User: The target is an AAA+ superfamily ATPase from Corynebacterium, possibly just one domain of it.

Target sequence: MFHLRTQNGDHEVDLVVEGQRGALVGIEVKLSGAIDDRDVRHLHWFKGQMKGKVTDLAVLSSGRHAYRRSDGIAVIPLALLGL

Starting minibinder: NMSEDEILKMFIILFLQFLFAFLQPDKSPEARRREDEVILRSLKRRARRYGLSPEDAEEILERYKDSLYEAIRNRDRGLLRRIRRSFREFIRSR

Modelled complex:
């Protein structure tokens, strides 16, 4: 049960969705096969800004494999969306 | 001027926004209007970054909202590809 959330401020992630009880998920879209620390910097900033409200962070990528990074960010192939 | 990758990313984000709006369990007209307004606000902000006008963002929503919901509802990948091509052409013409 998620809905889109407006973003205010100088920095933003590509997409924010809000679930139950104000839980937030931040999502970035990167058209890269490999995801490095620079690719996720806005997600880390977002989590710091929202202090305790963020339950997950994800990056959608051009890569072929779904996995979790060591920092906990989910990496999800764009191909799984059927685009 | 947007690069091809930037155009594609903008389309992917637009598609995701309508996907999440479609997945909203509250199907009332009021909820739909609220989700559409959130999408429009986000689209205007993103358009400004790329030198597009707020009117361009409004036209994108007018042109593509109903067809994106249709493509999502019906899982119609052919329609989705046609929407993507139309979107690219629209952006290139700006």
């Amino acid at each position: 049960m998620f809905h889109l959330r407006t973003q205010n401020g100088d920095h933003e992630v590509d997409l924010v969705v809000e679930g139950q009880r104000g839980a937030l998920v931040g999502i970035e879209v990167k058209l890269s096969g490999a995801i490095d620390d620079r690719d996720v910097r806005h997600l880390h900033w977002f989590k710091g800004q929202m202090k305790g409200k963020v339950t997950d962070l994800a990056v959608l990528s051009s890569g072929r494999h779904a996995y979790r990074r060591s920092d906990g960010i989910a990496v999800i192939p764009l191909a799984l969306l059927g685009l | 001027n947007m690069s091809e990758d930037e155009i594609l990313k903008m389309f992917i984000i637009l598609f995701l926004q309508f996907l999440f709006a479609f997945l909203q369990p509250d199907k009332s007209p009021e909820a739909r209007r609220r989700e559409d307004e959130v999408i429009l606000r986000s689209l205007k902000r993103r358009a400004r970054r790329y030198g597009l006008s707020p009117e361009d963002a409004e036209e994108i929503l007018e042109r593509y909202k109903d067809s994106l919901y249709e493509a999502i509802r019906n899982r119609d990948r052919g329609l989705l590809r046609r929407i993507r091509r139309s979107f690219r052409e629209f952006i290139r013409s700006r």

Advisor: All structures and binding effects here come from computer prediction, not laboratory measurement.

User: After I12L/R77Q, how well does this binder bind?

Advisor: Less well, by prediction, so the starting design remains the current lead. On the binder's first helix, I12 nestles against target V29, L78 and L83, which leucine only grazes. Binder Q77 keeps the hydrogen bond to target G82's backbone but loses the packing. Looser nonpolar contact may explain the decline.

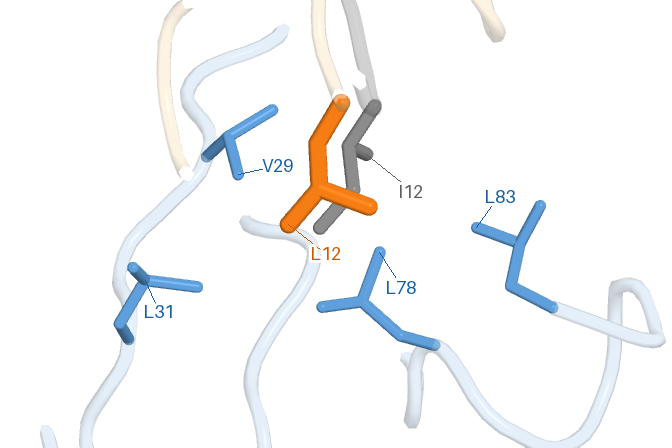
I12L, with the old side chain gray, the new one orange, and target V29, L31, L78 and L83 blue. Here and below, any dashes link polar atoms that lie close in one sampled model; only those that persist from model to model count as bonds in the text.

User: Does F20V/L80V reduce the binder's hold on the target?

Advisor: No, the predicted hold is about the same, and neither edit is kept. Binder F20 lies against target L4, L15, V17 and I27; the smaller valine reaches H3, L4 and V17. Binder V80 nearly loses target L83. These thinner contacts don't explain the unchanged result.

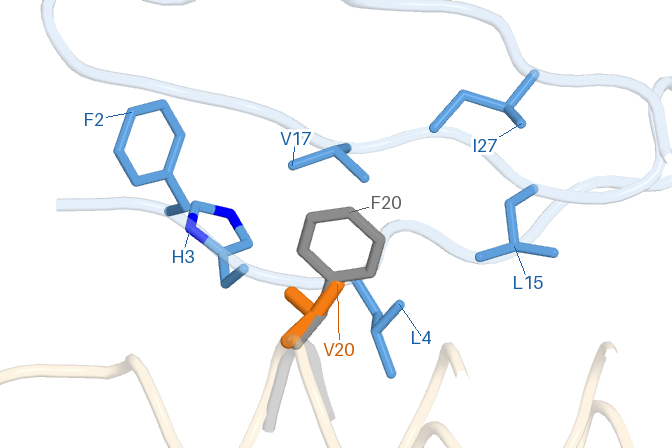
F20V beside target F2, H3, L4, L15, V17 and I27.

User: Say we engineer in F15Q/E35K. Gain, loss, or no real change?

Advisor: A large predicted gain, making this the current lead. Binder Q15 retains phenylalanine's contact with target L83 but drops L81, while binder L16 gains L83. On the second helix, E35 brushed target H3 and L4, whereas K35 has no stable partner. With other packing also lost, the contacts don't account for the gain.

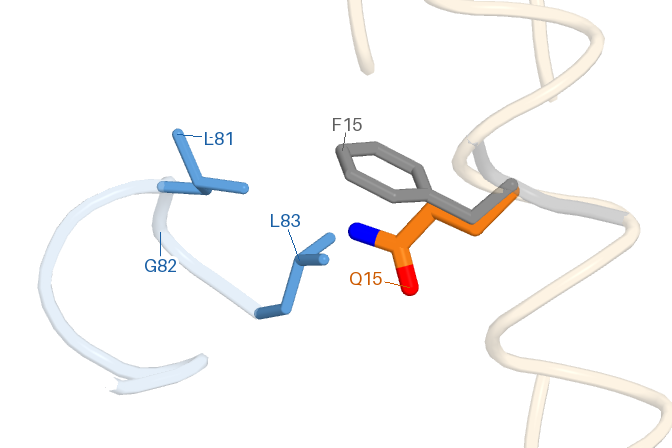
F15Q beside target L81, G82 and L83.

User: Which way does affinity move with K9R/L19R/Q24N/D36E?

Advisor: Upward in the model, and all the edits join the current lead. Binder R9 preserves lysine's salt bridge to target D14 and hydrogen bond to the V29 backbone. Binder R19 just reaches target L81, G82 and L83, where leucine had no lasting contact. Binder N24 settles against target M1, and position 36 still has no partner. The extra reach may help, but no edit is isolated.

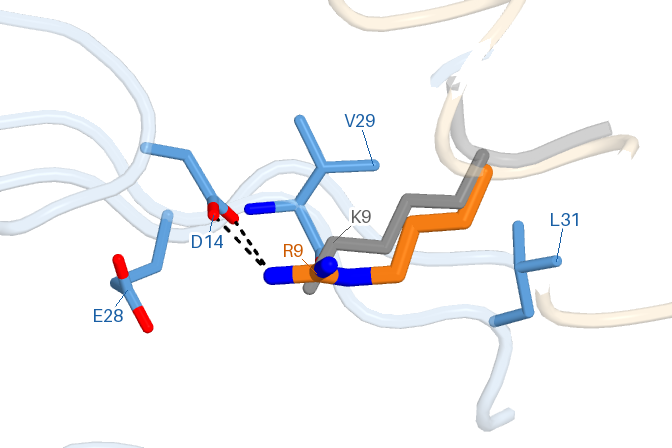
K9R beside target D14, E28, V29 and L31.

User: Does R9H/N24S strengthen the hold?

Advisor: No, predicted binding stays roughly level, and the current lead stands. Binder H9 replaces the salt bridge to target D14 with a hydrogen bond and still bonds to the V29 backbone, while binder S24 lets go of target M1. Hydrogen bonding may be enough at position 9.

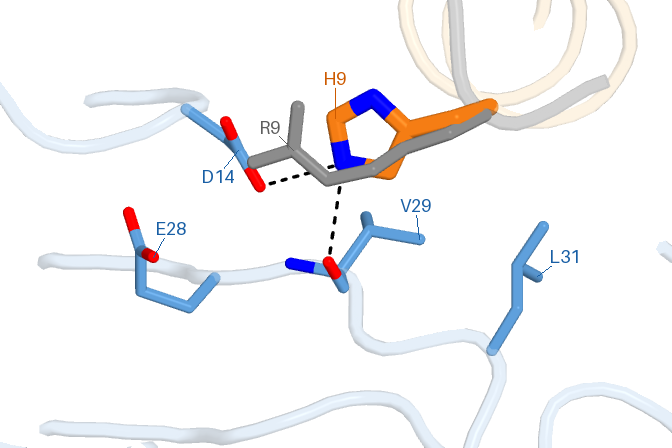
R9H beside target D14, E28, V29 and L31.

User: How well does it bind after R9N/I13A/V38A/R49L?

Advisor: Far less well, by prediction, so the edits are dropped. In the current lead, binder R9 and I13 engage target D14 and V29, binder V38 rests on target L4 and T6, and binder R49 pairs with target E12. Shortening them all plausibly removes too much support, but the variant has no reliable placement from which to read new contacts.

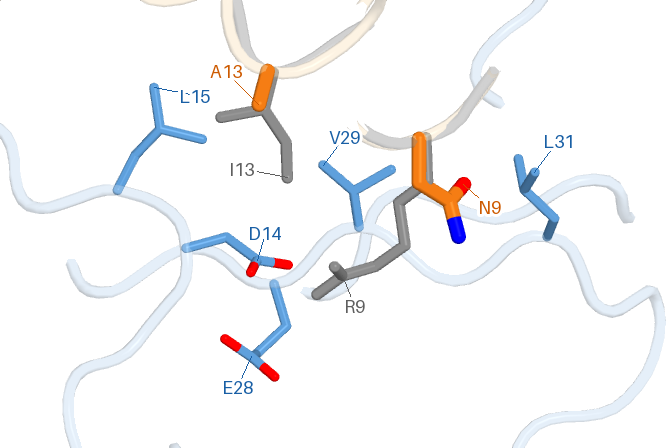
R9N/I13A laid onto the earlier design's pose, beside target D14, L15, E28, V29 and L31.

User: Does F20Y/R49L loosen the hold?

Advisor: Yes, the predicted hold falls sharply, and neither is kept. The binder shifts, with Y20 leaving target L15 and I27 for M1 while retaining V17. Binder L49 touches target R5, giving up arginine's salt bridge to E12 and hydrogen bond to the D10 backbone. A hydroxyl on a greasy patch or the lost charge could be responsible.

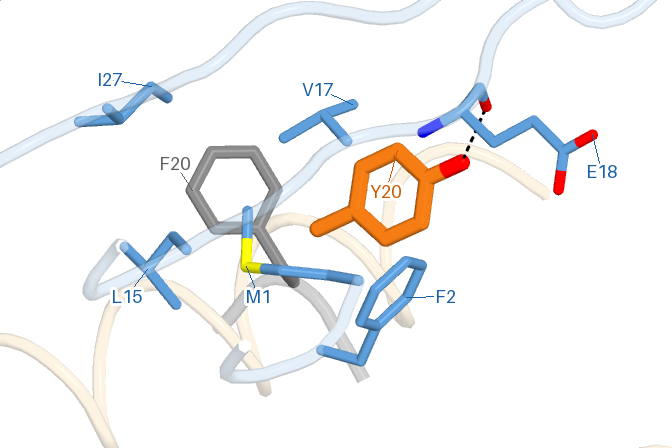
F20Y beside target M1, F2, L15, V17, E18 and I27.

User: Suppose we introduce R19V/R77N. Gain, loss, or neither?

Advisor: A predicted loss, so the current lead stays. Binder R19 skimmed the target's tail, L81 to L83, and binder R77 skimmed G82. Neither shorter replacement maintains contact, suggesting that even light touches there may count.

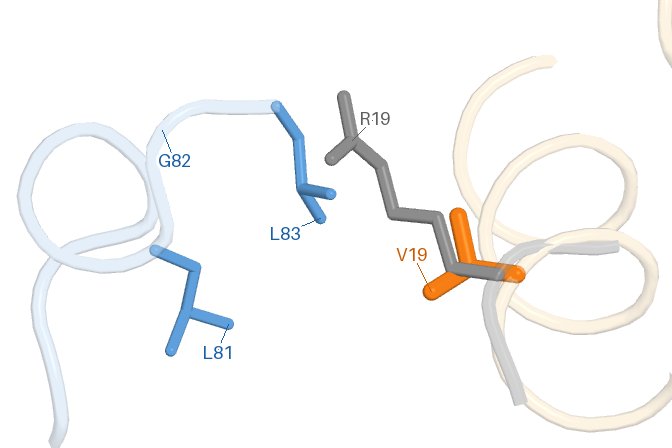
R19V beside target L81, G82 and L83.

User: Where does I12V/R49G send the affinity?

Advisor: Steeply downward in the prediction, and both are discarded. Binder V12, a carbon smaller than isoleucine, keeps target V29 but loses L78. Binder G49 forfeits the links to target D10 and E12, and binder R46 loses its hydrogen bond to target D14's backbone. Glycine may also destabilize the second helix.

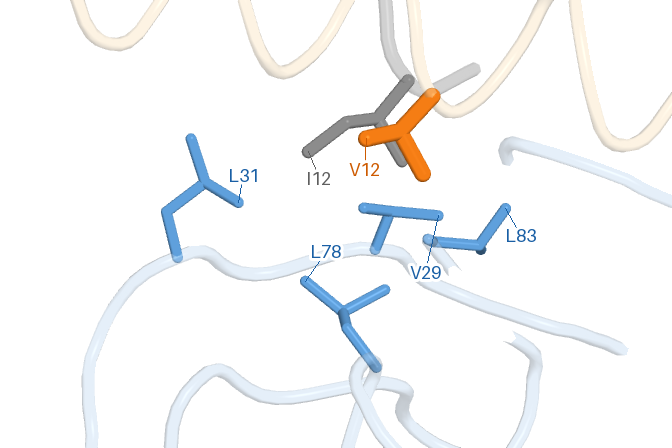
I12V beside target V29, L31, L78 and L83.

User: Does I12T/Q15M tighten binding?

Advisor: No, predicted binding is much weaker, leaving the current lead in place. Binder M15 meets target L83 just as glutamine did, but binder T12 only brushes target V29, L31 and L78. Putting a small polar residue among these nonpolar side chains seems the likelier cause.

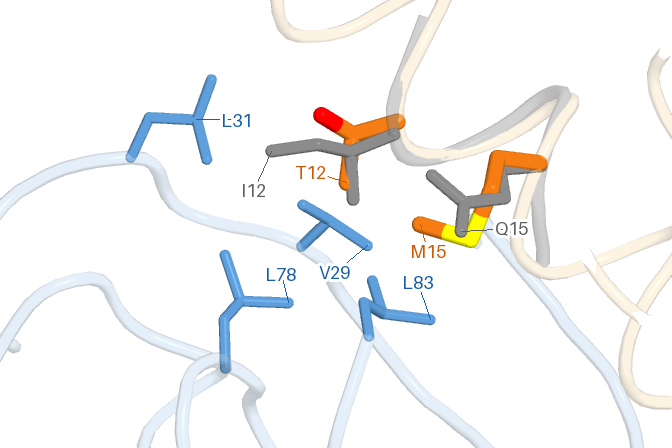
I12T/Q15M beside target V29, L31, L78 and L83.

User: After L8W/R19A/F20L/I39K, how well does it bind?

Advisor: Much less well, according to the model, so none carries forward. Previously, binder L8 lay on target L31 and binder F20 on target L15, V17 and I27, while binder R19 and I39 grazed the target's tail and L4, respectively. Added bulk, lost reach or new charge might disrupt this, but no trustworthy pose emerges to show which.

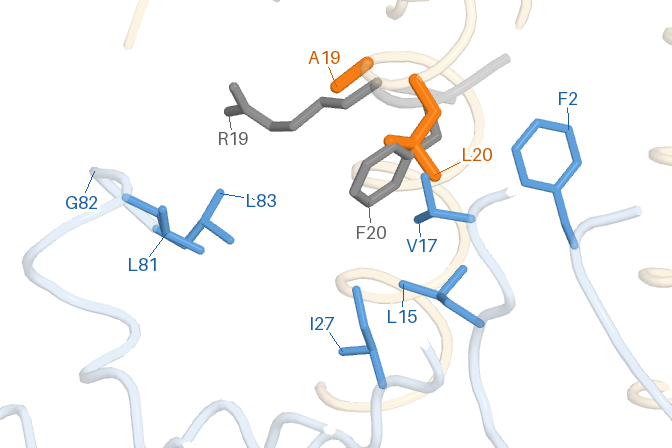
F20L/R19A with target F2, L15, V17, I27, L81, G82 and L83.

User: Does L8K/K35D reduce the hold?

Advisor: No, the predicted hold becomes firmer, and this is now the current lead. Binder K8 rests on target L31 as leucine did, presumably through its hydrocarbon stem. Binder D35 brushes target L4, where lysine had no steady partner. Elsewhere, binder I12 gains target L83, binder F20 gains target F2, and binder R19 hydrogen-bonds to target G82's backbone, so the benefit may be indirect.

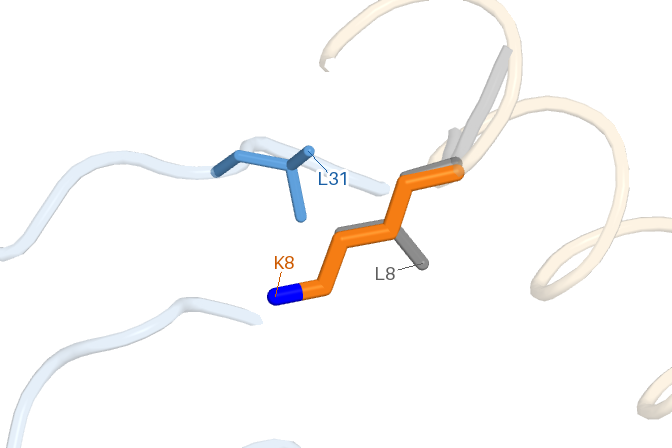
L8K beside target L31.

User: Say we make I12L/R19N. Gain, loss, or no real change?

Advisor: A computed loss, so neither stays. Binder L12 retains target L83 but loses V29 and L78. Binder N19 gives up arginine's packing on target L83 and its hydrogen bonds to the L81 and G82 backbone. Leucine again seems to fit less snugly than isoleucine, though either edit could be costly.

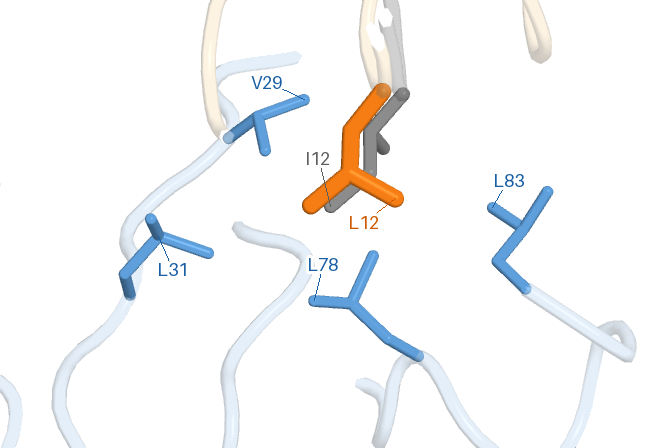
I12L beside target V29, L31, L78 and L83.

User: Which direction does affinity take with Q17M/R41Y?

Advisor: Predicted affinity stays about where it is, as does the current lead. Binder M17 covers target L4 and L15 just like glutamine. Binder Y41 keeps arginine's contact with target T6 and adds hydrogen bonds to N8 and the Q7 backbone. On a loop, such bonds may merely replace those to water.

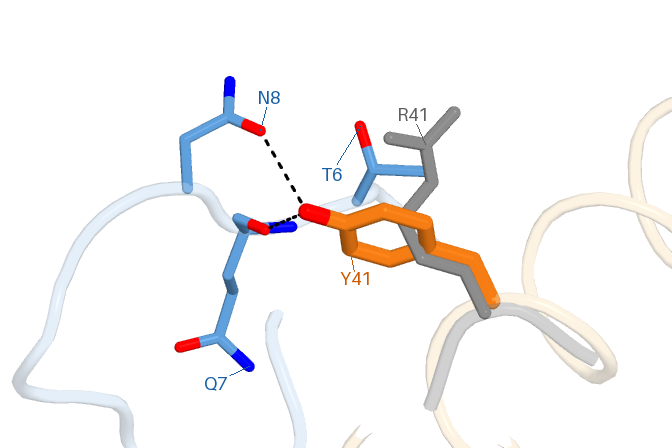
R41Y beside target T6, Q7 and N8.

User: Does Q15Y/Q17V/F20M/A21I strengthen the hold?

Advisor: No, it is predicted to weaken greatly, and the edits are set aside. Binder M20 keeps target L4 and V17 but loses F2, L15 and I27, and binder V17 also loses target L15. Binder I21 presses closer to target L4. Binder Y15 adds a hydrogen bond to target L81's backbone, while binder R19 loses its bond to G82. Uncovering target L15 may contribute, though the earlier F20V variant tolerates some of that.

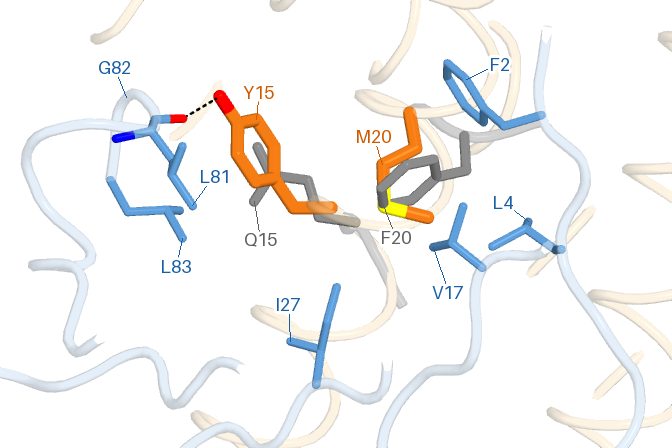
F20M/Q15Y beside target F2, L4, V17, I27, L81, G82 and L83.

User: How well does it bind after R19M/R45H?

Advisor: About as well as before, by prediction, so the current lead is retained. Binder M19 still lies on target L83, without arginine's backbone hydrogen bonds. Binder H45 stays against target E12 but loses the salt bridge and the bond to G9's backbone. These polar links appear dispensable, and reach may matter more than charge at position 19.

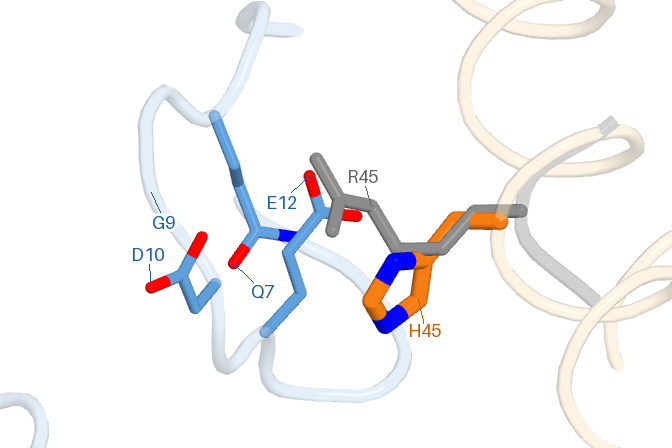
R45H beside target Q7, G9, D10 and E12.

User: Which design comes out best overall, and what does this target want?

Advisor: The best carries L8K/K9R/F15Q/L19R/Q24N/E35D/D36E. Its predicted binding is far better than the starting design's, with a confidently modelled interface.

Final sequence: NMSEDEIKRMFIILQLQFRFAFLNPDKSPEARRRDEEVILRSLKRRARRYGLSPEDAEEILERYKDSLYEAIRNRDRGLLRRIRRSFREFIRSR

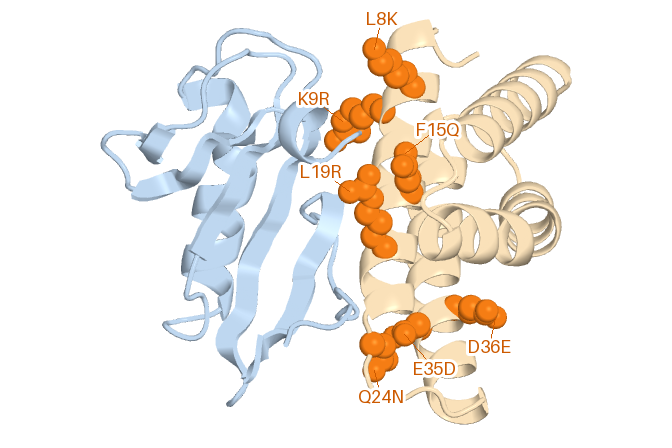
The whole final complex, with the target pale blue, the binder pale orange, and side chains that differ from the start as orange spheres.

Since edits always come in groups, the lessons are inferences. The predictions favor a first helix that covers the target's nonpolar patches: binder I12 against target V29, L78 and L83, binder I13 against target V29, and binder F20 against target F2, L4, L15, V17 and I27. Around these, they favor a hydrogen-bond donor such as arginine or histidine at binder position 9, facing target D14 and the V29 backbone, and a long side chain such as arginine or methionine at 19, reaching target L83. Lysine at 8 and glutamine at 15 fit beside target L31 and L83, respectively.

On the binder's second helix, they favor keeping R49 near target E12. Every variant replacing it fares far worse, although its salt bridge is not a steady feature of the final model.

The predictions argue against leucine, valine or threonine at binder position 12 and short side chains at 19. Tyrosine, leucine and methionine at 20 appear only in much poorer designs, though valine is tolerated there.